# Reviewing an antibody Fv against an Lrp/AsnC family transcriptional regulator

The target is an Lrp/AsnC family transcriptional regulator from Mangrovicoccus; the sequence shown may be one domain of it.

Target sequence: MEFDLIDRKIVARLMADATIPVGRLAAEVGLSQTPCWKRVQKLKARGVIRAHVAVVDPEAMGFALTVFATVEAPDASAAWQERFARVVAAVPEVMDAYRLAGPTHYLLRLVVRDIAGFDLAAQAIRDALPVRAIIAQFATERVKQASVLPIDTSRH

Starting antibody Fv, heavy and light chains: VH: QVQLVQSGAEVKKPGSSVKVSCKASGGTLSRTIIGWVRQAPGQGLEWVGSVDNEDGTTNYARKFQGRVTITADKSSNIAYMELTSLRFEDTAVYYCARMNRFGSPNDLGNIRLTPAVWGQGTTVTVSS VL: QSALTQPPSASGSPGQSVTISCTGTYNDDGRYDVGSWYQQHAGKVPKLMIFEVIIHYSGVPDRFSGSKSGNTASLTVSGLQAEDEADYYCSSSDSETGQIVFGGGTKLTVL

Co-folded model of the target and the binder:
């Protein structure tokens, strides 16, 4: 109940197509243009809508290989964890980084041109960060990619 | 880990040229960028230029434009720096370095090259 | 056309903190970032210490830290030790041209 039905519909629609003109968005959610625009600004101000960005096909730009790399830290220290965050933020090929359950394991998703590109990115990580292991799994097919959250837009 | 091993010291006369080599061991120079930095006796570090080993693209400091040629040989895993029309002030230690690529994911794609892994240096002495 | 200005020397006693500044001559396009620091012991090759303003290169002790305010970057060495006596260079990398600029260097003396 923190978001009313109209807010949920706005967020759902913008996740699907952020280029929708505010007038059309307003009509679809049952508002006039100014109230709809004000709701969008509130959602942005609250941090619910964090950005509007283009989604690019990596393969079209020559980034044909996705790699899931498990990184094992040498210890569970907070200092290492802070360095990890800084280093992966500076490696442009790293699209996502997660700390996994347990003390020393992390998951990276990298998008690179080829295996040599992954080796270079992995070497950049090792040059800046001591790791026990980096274990790579190379994706052969993207079966699904979703950016739209399953927000409930039904009446309740 | 990649190590960079440079050719030995050179003594040259003014007006001549020198070609310094930089060989990678423990890794490949393929798809890396090799930069060159020099240091005259008692002086600071000075950028000379770089080569991208993927396509041979070069980037020279303005001071050396026209006198320096930086090349790479992918098959031998060696990069070269040649400096012509040598002067007394070219007396220096010349370092090669493998450049690391780091950057912010800002909207301009600002990837910054940083000299990270350094060769041992090659002393070039220009004397008559 | 920018230059990086460092003090020619700095000093401190063991256990103290010393800060070395690096100020860029700002050019109109604003694209030179002072973000890296190198340590060079006498007769040795330079060693990358800090990059991207704050990130330690592998093996660099935590007592070295970087910061930046405006066009001035700073390297702080806390808990000063005798082996910290060396020359320190800042550098800037232009992301559009790939040019690297080094500061003139600061000789750090441990008293």
């Amino acid at each position: 109940m923190e978001f009313d039905l109209i807010d949920r519909k706005i967020v759902a629609r913008l996740m699907a197509d952020a280029t929708i003109p505010v007038g059309r968005l307003a009509a679809e959610v049952g508002l006039s243009q100014t109230p709809c625009w004000k709701r969008v600004q509130k959602l942005k101000a609250r941090g619910v809508i964090r950005a509007h960005v283009a989604v690019v096909d990596p393969e079209a730009m020559g980034f044909a290989l996705t790699v899931f790399a498990t990184v094992e830290a040498p210890d569970a220290s907070a200092a290492w964890q802070e360095r990890f965050a800084r280093v992966v933020a500076a490696v442009p090929e790293v699209m996502d980084a997660y700390r996994l359950a347990g003390p020393t394991h992390y998951l990276l998703r990298l998008v690179v041109r080829d295996i040599a590109g992954f080796d270079l990115a992995a070497q950049a990580i090792r040059d800046a960060l001591p790791v026990r292991a980096i274990i790579a799994q190379f994706a052969t097919e993207r079966v699904k990619q979703a950016s739209v959250l399953p927000i409930d837009t039904s009446r309740h | 880990q990649v190590q960079l091993v440079q050719s030995g010291a050179e003594v040259k006369k003014p007006g001549s040229s020198v070609k310094v080599s930089c060989k990678a061991s423990g890794g490949t120079l393929s798809r890396t960028i090799i930069g060159w930095v020099r240091q005259a006796p008692g002086q600071g570090l000075e950028w000379v230029g770089s080569v991208d080993n993927e396509d041979g693209t070069t980037n020279y400091a303005r001071k050396f434009q026209g006198r320096v040629t930086i090349t790479a040989d992918k098959s031998s895993n060696i990069a070269y720096m040649e400096l012509t029309s040598l002067r007394f002030e070219d007396t220096a230690v010349y370092y090669c370095a493998r450049m690391n690529r780091f950057g912010s994911p800002n909207d301009l794609g600002n990837i910054r090259l940083t000299p990270a892994v350094w060769g041992q240096g090659t002393t070039v002495t220009v004397s008559s | 056309q920018s230059a990086l200005t460092q003090p020619p020397s700095a000093s401190g006693s063991p256990g103290q903190s010393v800060t070395i500044s690096c100020t860029g001559t700002y050019n109109d396009d604003g694209r030179y970032d002072v973000g890296s620091w190198y340590q060079q012991h006498a007769g040795k090759v330079p060693k990358l210490m800090i990059f991207e303003v704050i990130i330690h290169y592998s093996g660099v002790p935590d007592r070295f830290s970087g910061s930046k305010s405006g066009n001035t970057a700073s390297l702080t060495v806390s808990g000063l030790q005798a082996e910290d006596e060396a020359d320190y260079y800042c550098s800037s990398s232009d992301s559009e041209t790939g040019q690297i600029v080094f500061g003139g260097g600061t000789k750090l003396t441990v008293l």

Every structure and every verdict on binding below was computed, and none was measured at the bench. Residues are numbered sequentially along each chain as shown.

## Light-chain I54→D

Light-chain I54, in CDR-L2, rested its greasy side chain against target R86 on a helix. The substitution put a short acid there instead. The modelled interaction was essentially unchanged, so the parent sequence stayed as it was. D54 formed a salt bridge with R86, and the backbone of neighboring light-chain S58 paired with the backbone of target A128. Arginine can offer both a hydrophobic stem and a positive charge, which probably explains why either side chain was tolerated.

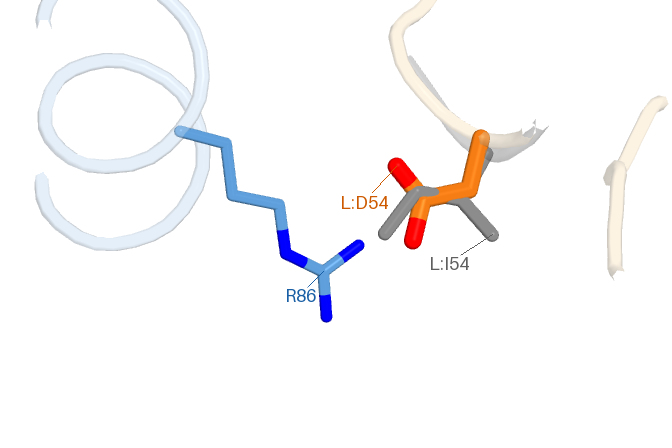
Light-chain I54→D beside target R86, with the old side chain in gray, the new one in orange and the target in blue. Only one of the repeated predictions is pictured each time, with dashes for its possible hydrogen bonds; the text counts only contacts that most of the models share.

## Heavy-chain R101→I

Heavy-chain R101 sits in CDR-H3, where it made only slight contact with target A90 and P92. This variant exchanged its long, charged side chain for a branched hydrophobic one. The modelled interaction became far weaker, and the parent sequence was kept. No reliable placement emerged for I101. Such thin starting contacts do not explain so large a loss, though they leave open that the arginine's charge mattered.

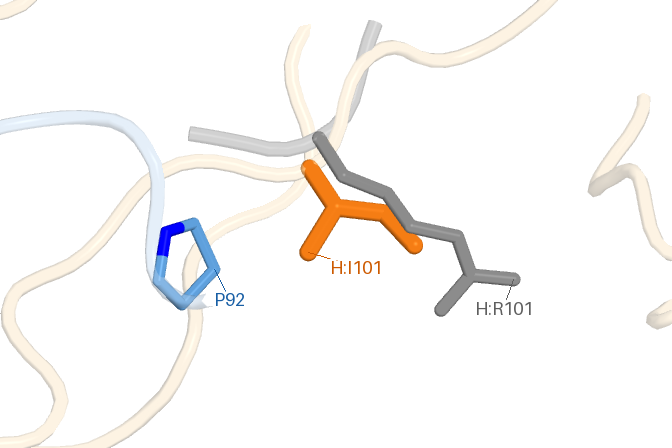
Heavy-chain R101→I, shown with target P92.

## Heavy-chain F102→D

Next along CDR-H3, heavy-chain F102 lay against target A90 and A124, two small residues on separate helical stretches. The substitution replaced the aromatic ring with a small acid. A far weaker modelled interaction followed, and F102 was retained. The model could not place D102 dependably against the target. A charged side chain is a poor replacement for a ring in contact with alanines, which is the likely reason.

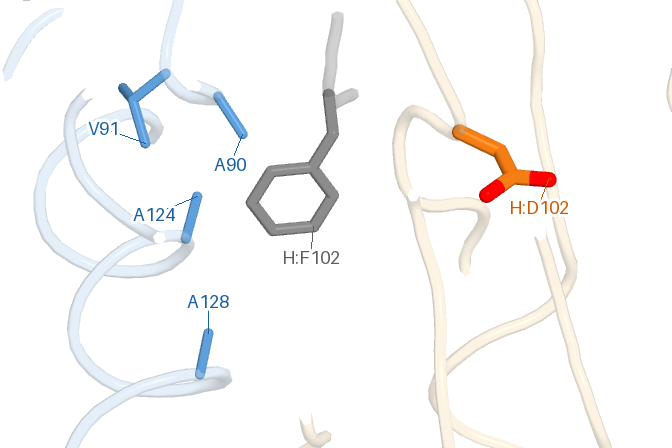
Heavy-chain F102→D, with the variant laid onto the earlier design's pose, near target A90, V91, A124 and A128.

## Heavy-chain R31→S

Heavy-chain R31, in CDR-H1, formed a salt bridge with target D114 but also sat near the like-charged target R113. Serine removed the charge and most of the length. The modelled interaction weakened, though less drastically than with the CDR-H3 variants above, and the parent sequence did not change. S31 had no trustworthy position in the prediction. Loss of the salt bridge is a reasonable explanation.

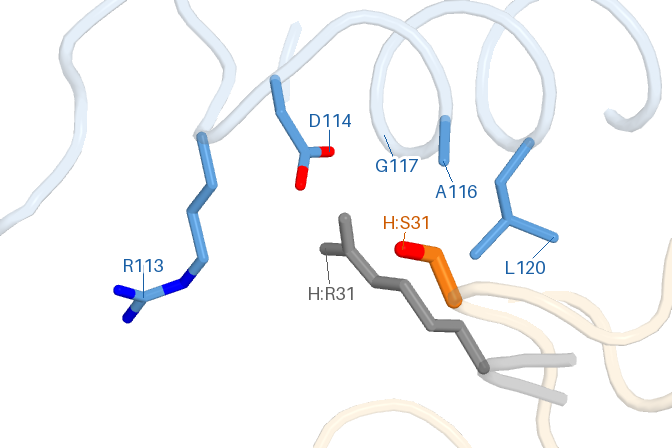
Heavy-chain R31→S, with target R113, D114, A116, G117 and L120.

## Light-chain Y57→S

Light-chain Y57, in CDR-L2, placed its ring against target D127. This variant cut the side chain back to a small hydroxyl. There was no real change in the modelled interaction, and Y57 remained in the parent sequence. S57 only grazed target D127 and A128. The ring's contact therefore seems to have contributed little in this context.

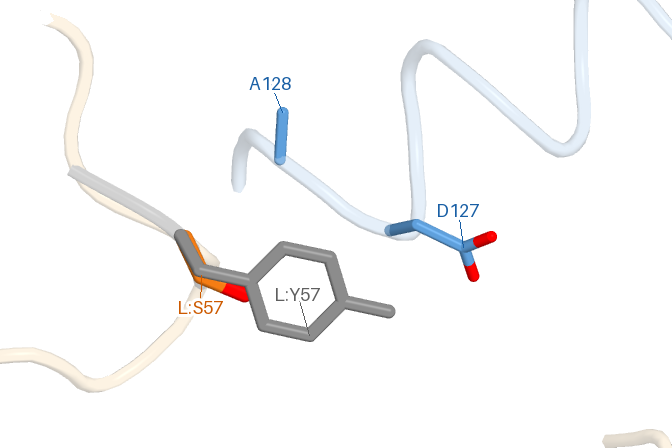
Light-chain Y57→S, with target D127 and A128.

## Light-chain Y57→R

The same tyrosine, still touching target D127, was then replaced by a long, positively charged side chain. Again the modelled interaction held level, and the parent sequence carried on with Y57. R57 made glancing contact with target R83 and D127. Elsewhere, heavy-chain R31 now lay against target R113, heavy-chain T32 met target L120, and the side chain of light-chain S58 hydrogen-bonded to the backbone of target R126. Attraction to D127 may have been offset by repulsion from R83, which would fit the flat result.

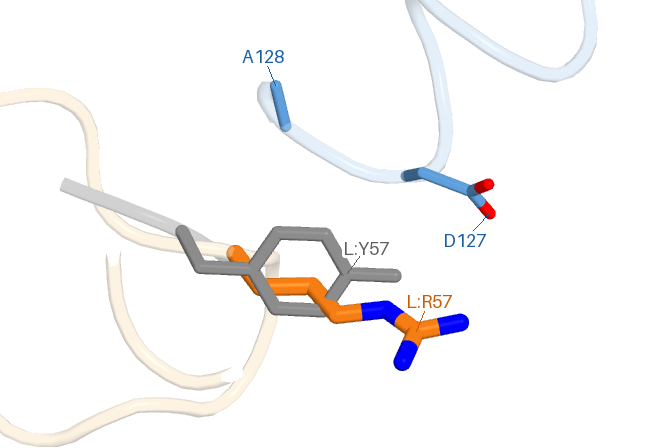
Light-chain Y57→R, with target D127 and A128.

## Heavy-chain R31→K

This variant returned to CDR-H1, where heavy-chain R31 bridged to target D114 with target R113 close by. Lysine kept the positive charge but changed the group that carries it. The modelled interaction dropped sharply, and R31 stayed. The prediction gave K31 no dependable pose. Positive charge alone was evidently not enough, but the contacts do not show why lysine fared worse than serine.

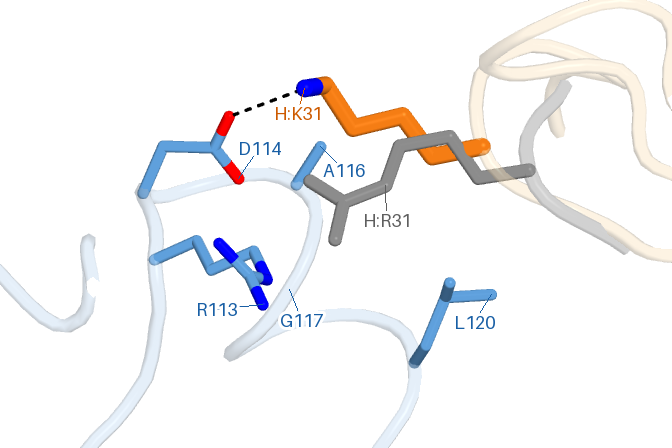
Heavy-chain R31→K, with target R113, D114, A116, G117 and L120.

## Heavy-chain R101→L

Heavy-chain R101, with its light contact to target A90 and P92, was tested with a second hydrophobic replacement. The modelled interaction was again far weaker, leaving the parent sequence unaltered. L101 could not be positioned with any certainty. Leucine and isoleucine differ in shape but both lack a charge, so the pair strengthens the suspicion that R101's charge was useful, even though the parent contacts did not reveal a partner for it.

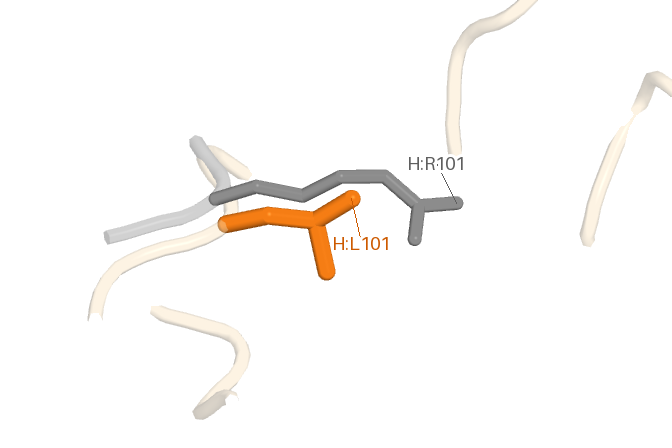
Heavy-chain R101→L, with the variant laid onto the earlier design's pose; no target residue is close enough to be drawn.

## Heavy-chain F102→R

Heavy-chain F102, nestled against target A90 and A124, was now exchanged for a long, positively charged side chain. This too left the modelled interaction much weaker, and the phenylalanine was kept. R102 found no secure place in the prediction. Since acidic and basic replacements both failed, the likely requirement is for a nonpolar side chain here rather than for a particular charge.

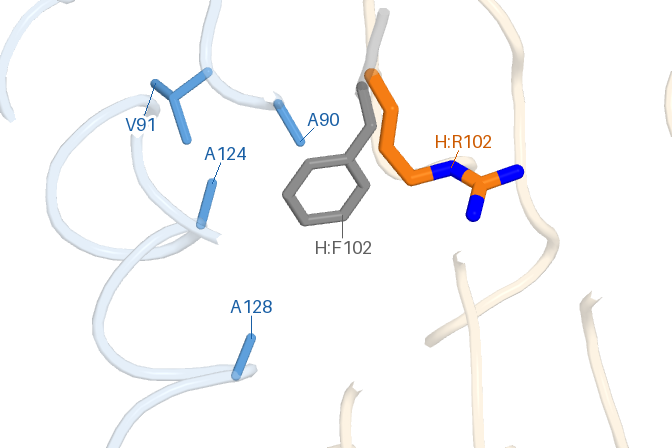
Heavy-chain F102→R, with target A90, V91, A124 and A128.

## Light-chain F51→S

Light-chain F51 is a framework residue, yet it reached the target and lay against A128 near the end of a helix. The substitution traded its large ring for a small polar side chain. The result was a far weaker modelled interaction, so F51 stayed in the parent sequence. The model offered no firm pose for S51. Serine is too small and polar to replace the ring's hydrophobic surface, which probably accounts for the loss.

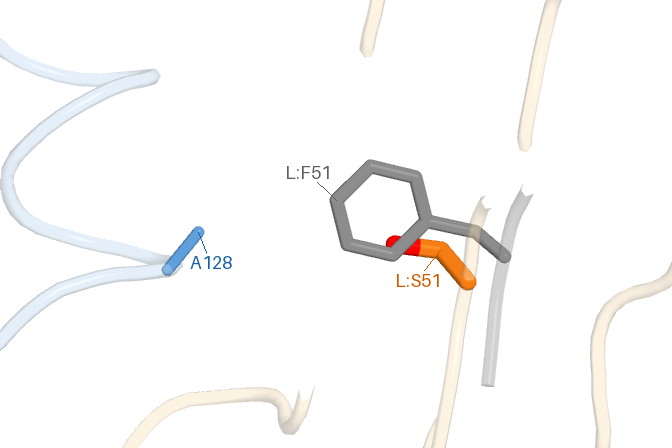
Light-chain F51→S, with target A128.

## Heavy-chain R31→A

Heavy-chain R31, still bridged to target D114 in this parent sequence, was next cut back to a small nonpolar side chain. The modelled interaction weakened, and the arginine was retained. A31 had no well-defined pose. As with serine, the loss of the salt bridge is the simplest explanation.

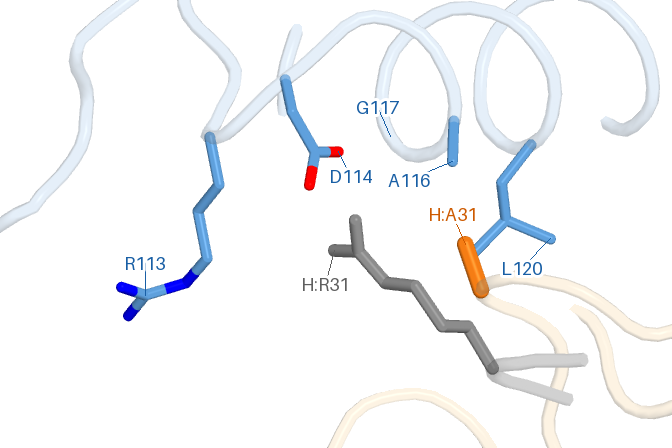
Heavy-chain R31→A, with target R113, D114, A116, G117 and L120.

## Heavy-chain E54→H

Heavy-chain E54, in CDR-H2, made only marginal contact with target R113. Histidine replaced its acidic side chain with an aromatic ring able to hydrogen-bond. The modelled interaction grew stronger, and H54 was carried forward into a new parent sequence. H54 hydrogen-bonded to target D114. Heavy-chain R31 also came to rest on target A116, heavy-chain N100 on target A124, and heavy-chain R101 gained a salt bridge with target E93. Removing a negative charge from the neighborhood of D114 probably helped.

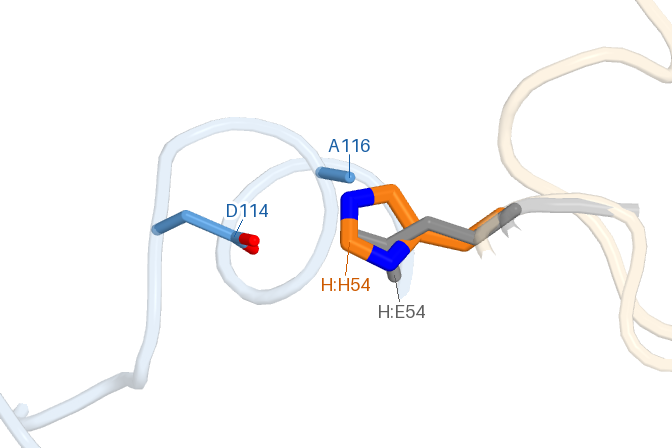
Heavy-chain E54→H, with the old binder laid onto the new pose, near target D114 and A116.

## Heavy-chain R31→A, with H54 in place

The alanine substitution was repeated in the new parent sequence, where heavy-chain R31 lay against target A116 and its salt bridge with D114 was no longer listed. This time the modelled interaction became far stronger, and A31 joined H54 in the parent sequence. A31 kept the contact with A116. Heavy-chain V117 now touched target D127, light-chain H56 touched target R83, and the side chain of light-chain Y57 hydrogen-bonded to the backbone of D127. With H54 already engaging D114, a small nonpolar residue may simply have suited A116 better than a long charged one.

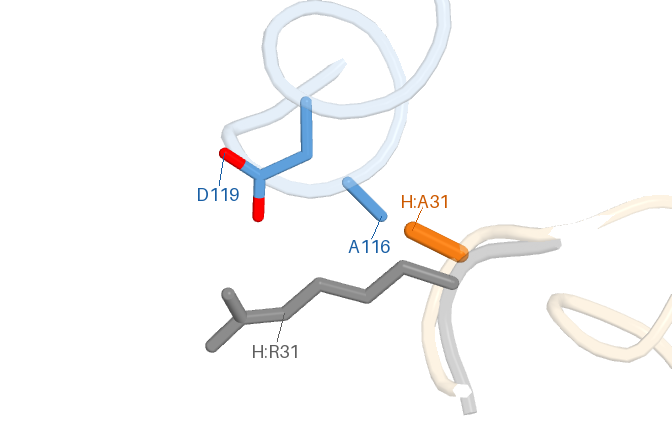
Heavy-chain R31→A in the H54 background, with target A116 and D119.

## Heavy-chain N100→K

Heavy-chain N100, in CDR-H3, touched target A124 and hydrogen-bonded to target D127. Lysine brought a longer side chain and a positive charge. The modelled interaction fell away steeply, and N100 was kept. K100 had no reliable pose. Opposite charge near D127 might have been expected to help, so the extra length may have been the problem, but the contacts do not settle it.

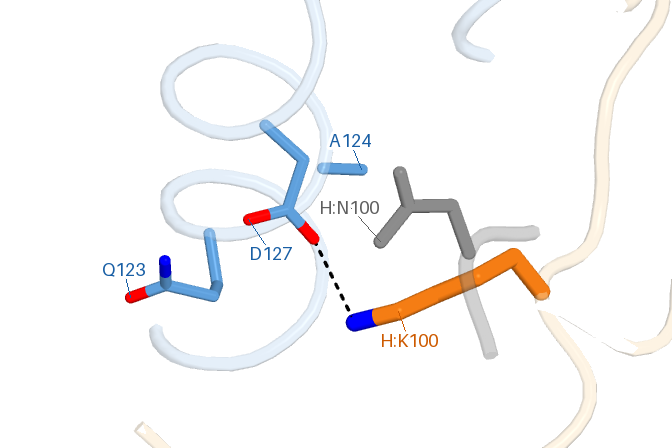
Heavy-chain N100→K, with target Q123, A124 and D127.

## Heavy-chain A31→E

Heavy-chain A31, resting on target A116, was replaced by a longer, acidic side chain. The modelled interaction turned far weaker, and A31 stayed in the parent sequence. E31 still touched A116 but now also crowded D114, which carries the same charge. Heavy-chain H54 lost its contacts with D114 and A116, and heavy-chain R101 lost its contact with target L120. Some light-chain hydrogen bonds to R83 and D127 appeared, without rescuing the variant. Repulsion between the two acids is the likely cause.

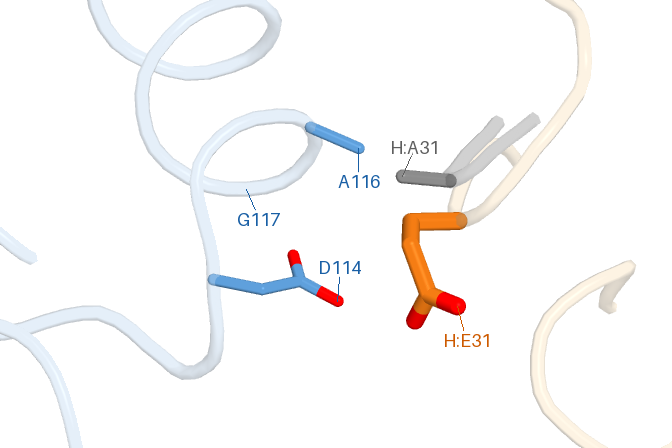
Heavy-chain A31→E, with the old binder laid onto the new pose, near target D114, A116 and G117.

## Heavy-chain D52→Y

Heavy-chain D52, in CDR-H2, had no steady contact with the target. Tyrosine put a large aromatic ring in place of its small acid. The modelled interaction strengthened, and Y52 entered the parent sequence alongside H54 and A31. Y52 lay against target L120, while heavy-chain S30 reached target D119. The hydrogen bond from H54 to D114 and the contact between R101 and L120 both disappeared. New hydrophobic contact with L120 plausibly outweighed those losses.

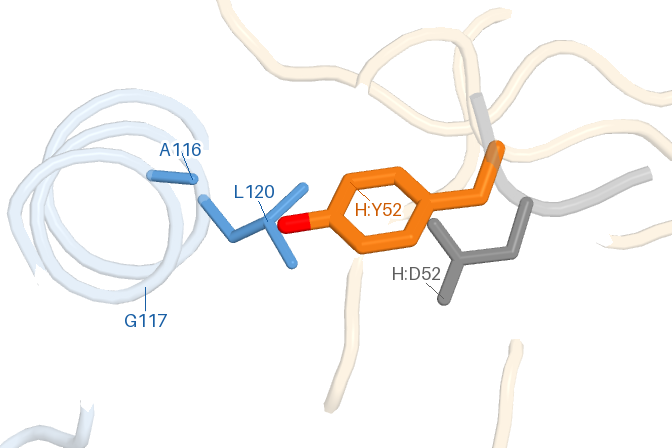
Heavy-chain D52→Y, with target A116, G117 and L120.

## The resulting design

The best design overall carries heavy-chain E54→H, R31→A and D52→Y, with the light chain unchanged. Its modelled interaction is far stronger than that of the starting Fv, and its predicted interface is confident.

Final antibody Fv, heavy and light chains: VH: QVQLVQSGAEVKKPGSSVKVSCKASGGTLSATIIGWVRQAPGQGLEWVGSVYNHDGTTNYARKFQGRVTITADKSSNIAYMELTSLRFEDTAVYYCARMNRFGSPNDLGNIRLTPAVWGQGTTVTVSS VL: QSALTQPPSASGSPGQSVTISCTGTYNDDGRYDVGSWYQQHAGKVPKLMIFEVIIHYSGVPDRFSGSKSGNTASLTVSGLQAEDEADYYCSSSDSETGQIVFGGGTKLTVL

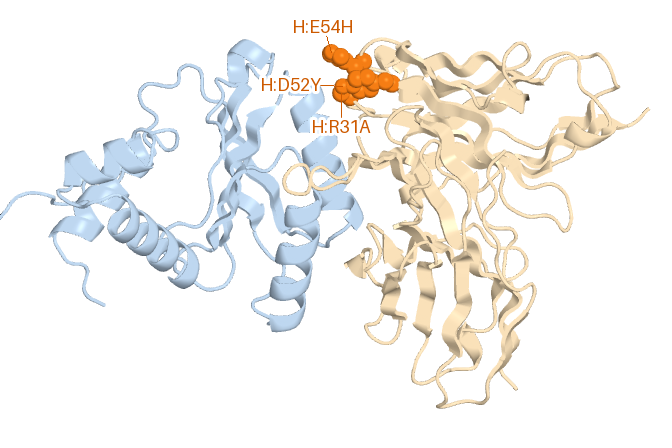
The whole final complex, with the target in pale blue, the binder in pale orange and the side chains that differ from the start as orange spheres.

## What this target wants from a binder

The predictions favor a CDR-H3 that pairs a nonpolar anchor with well-placed polar groups. Heavy-chain F102 should stay hydrophobic against A90 and A124, since both charged replacements failed. N100, which meets A124 and D127, did not tolerate lysine. R101 is best left as arginine: both hydrophobic replacements failed, and the final model pairs it with E93. R98, never varied, forms a salt bridge with D127.

Around D114, A116 and L120, the predictions favor small or aromatic side chains in CDR-H1 and CDR-H2 and disfavor added acids. Position 31 depends on its surroundings: alanine weakened the modelled interaction beside E54 but strengthened it beside H54, and glutamate then undid that gain. Histidine at 54 and tyrosine at 52 were each favored when introduced. H54's hydrogen bond to D114 is absent from the final model, where it rests on A116 instead, so that bond should not be treated as essential.

On the light chain, F51 appears to need its bulky ring against A128, although only serine was tested. CDR-L2 is more forgiving. Position 54 accepted an acid facing R86, and position 57 accepted serine or arginine, but all of this was seen only in the starting background. Y57 gained a hydrogen bond to the D127 backbone later, so its tolerance may no longer hold. D62, also untested, keeps a salt bridge with R83 and is a sensible residue to preserve.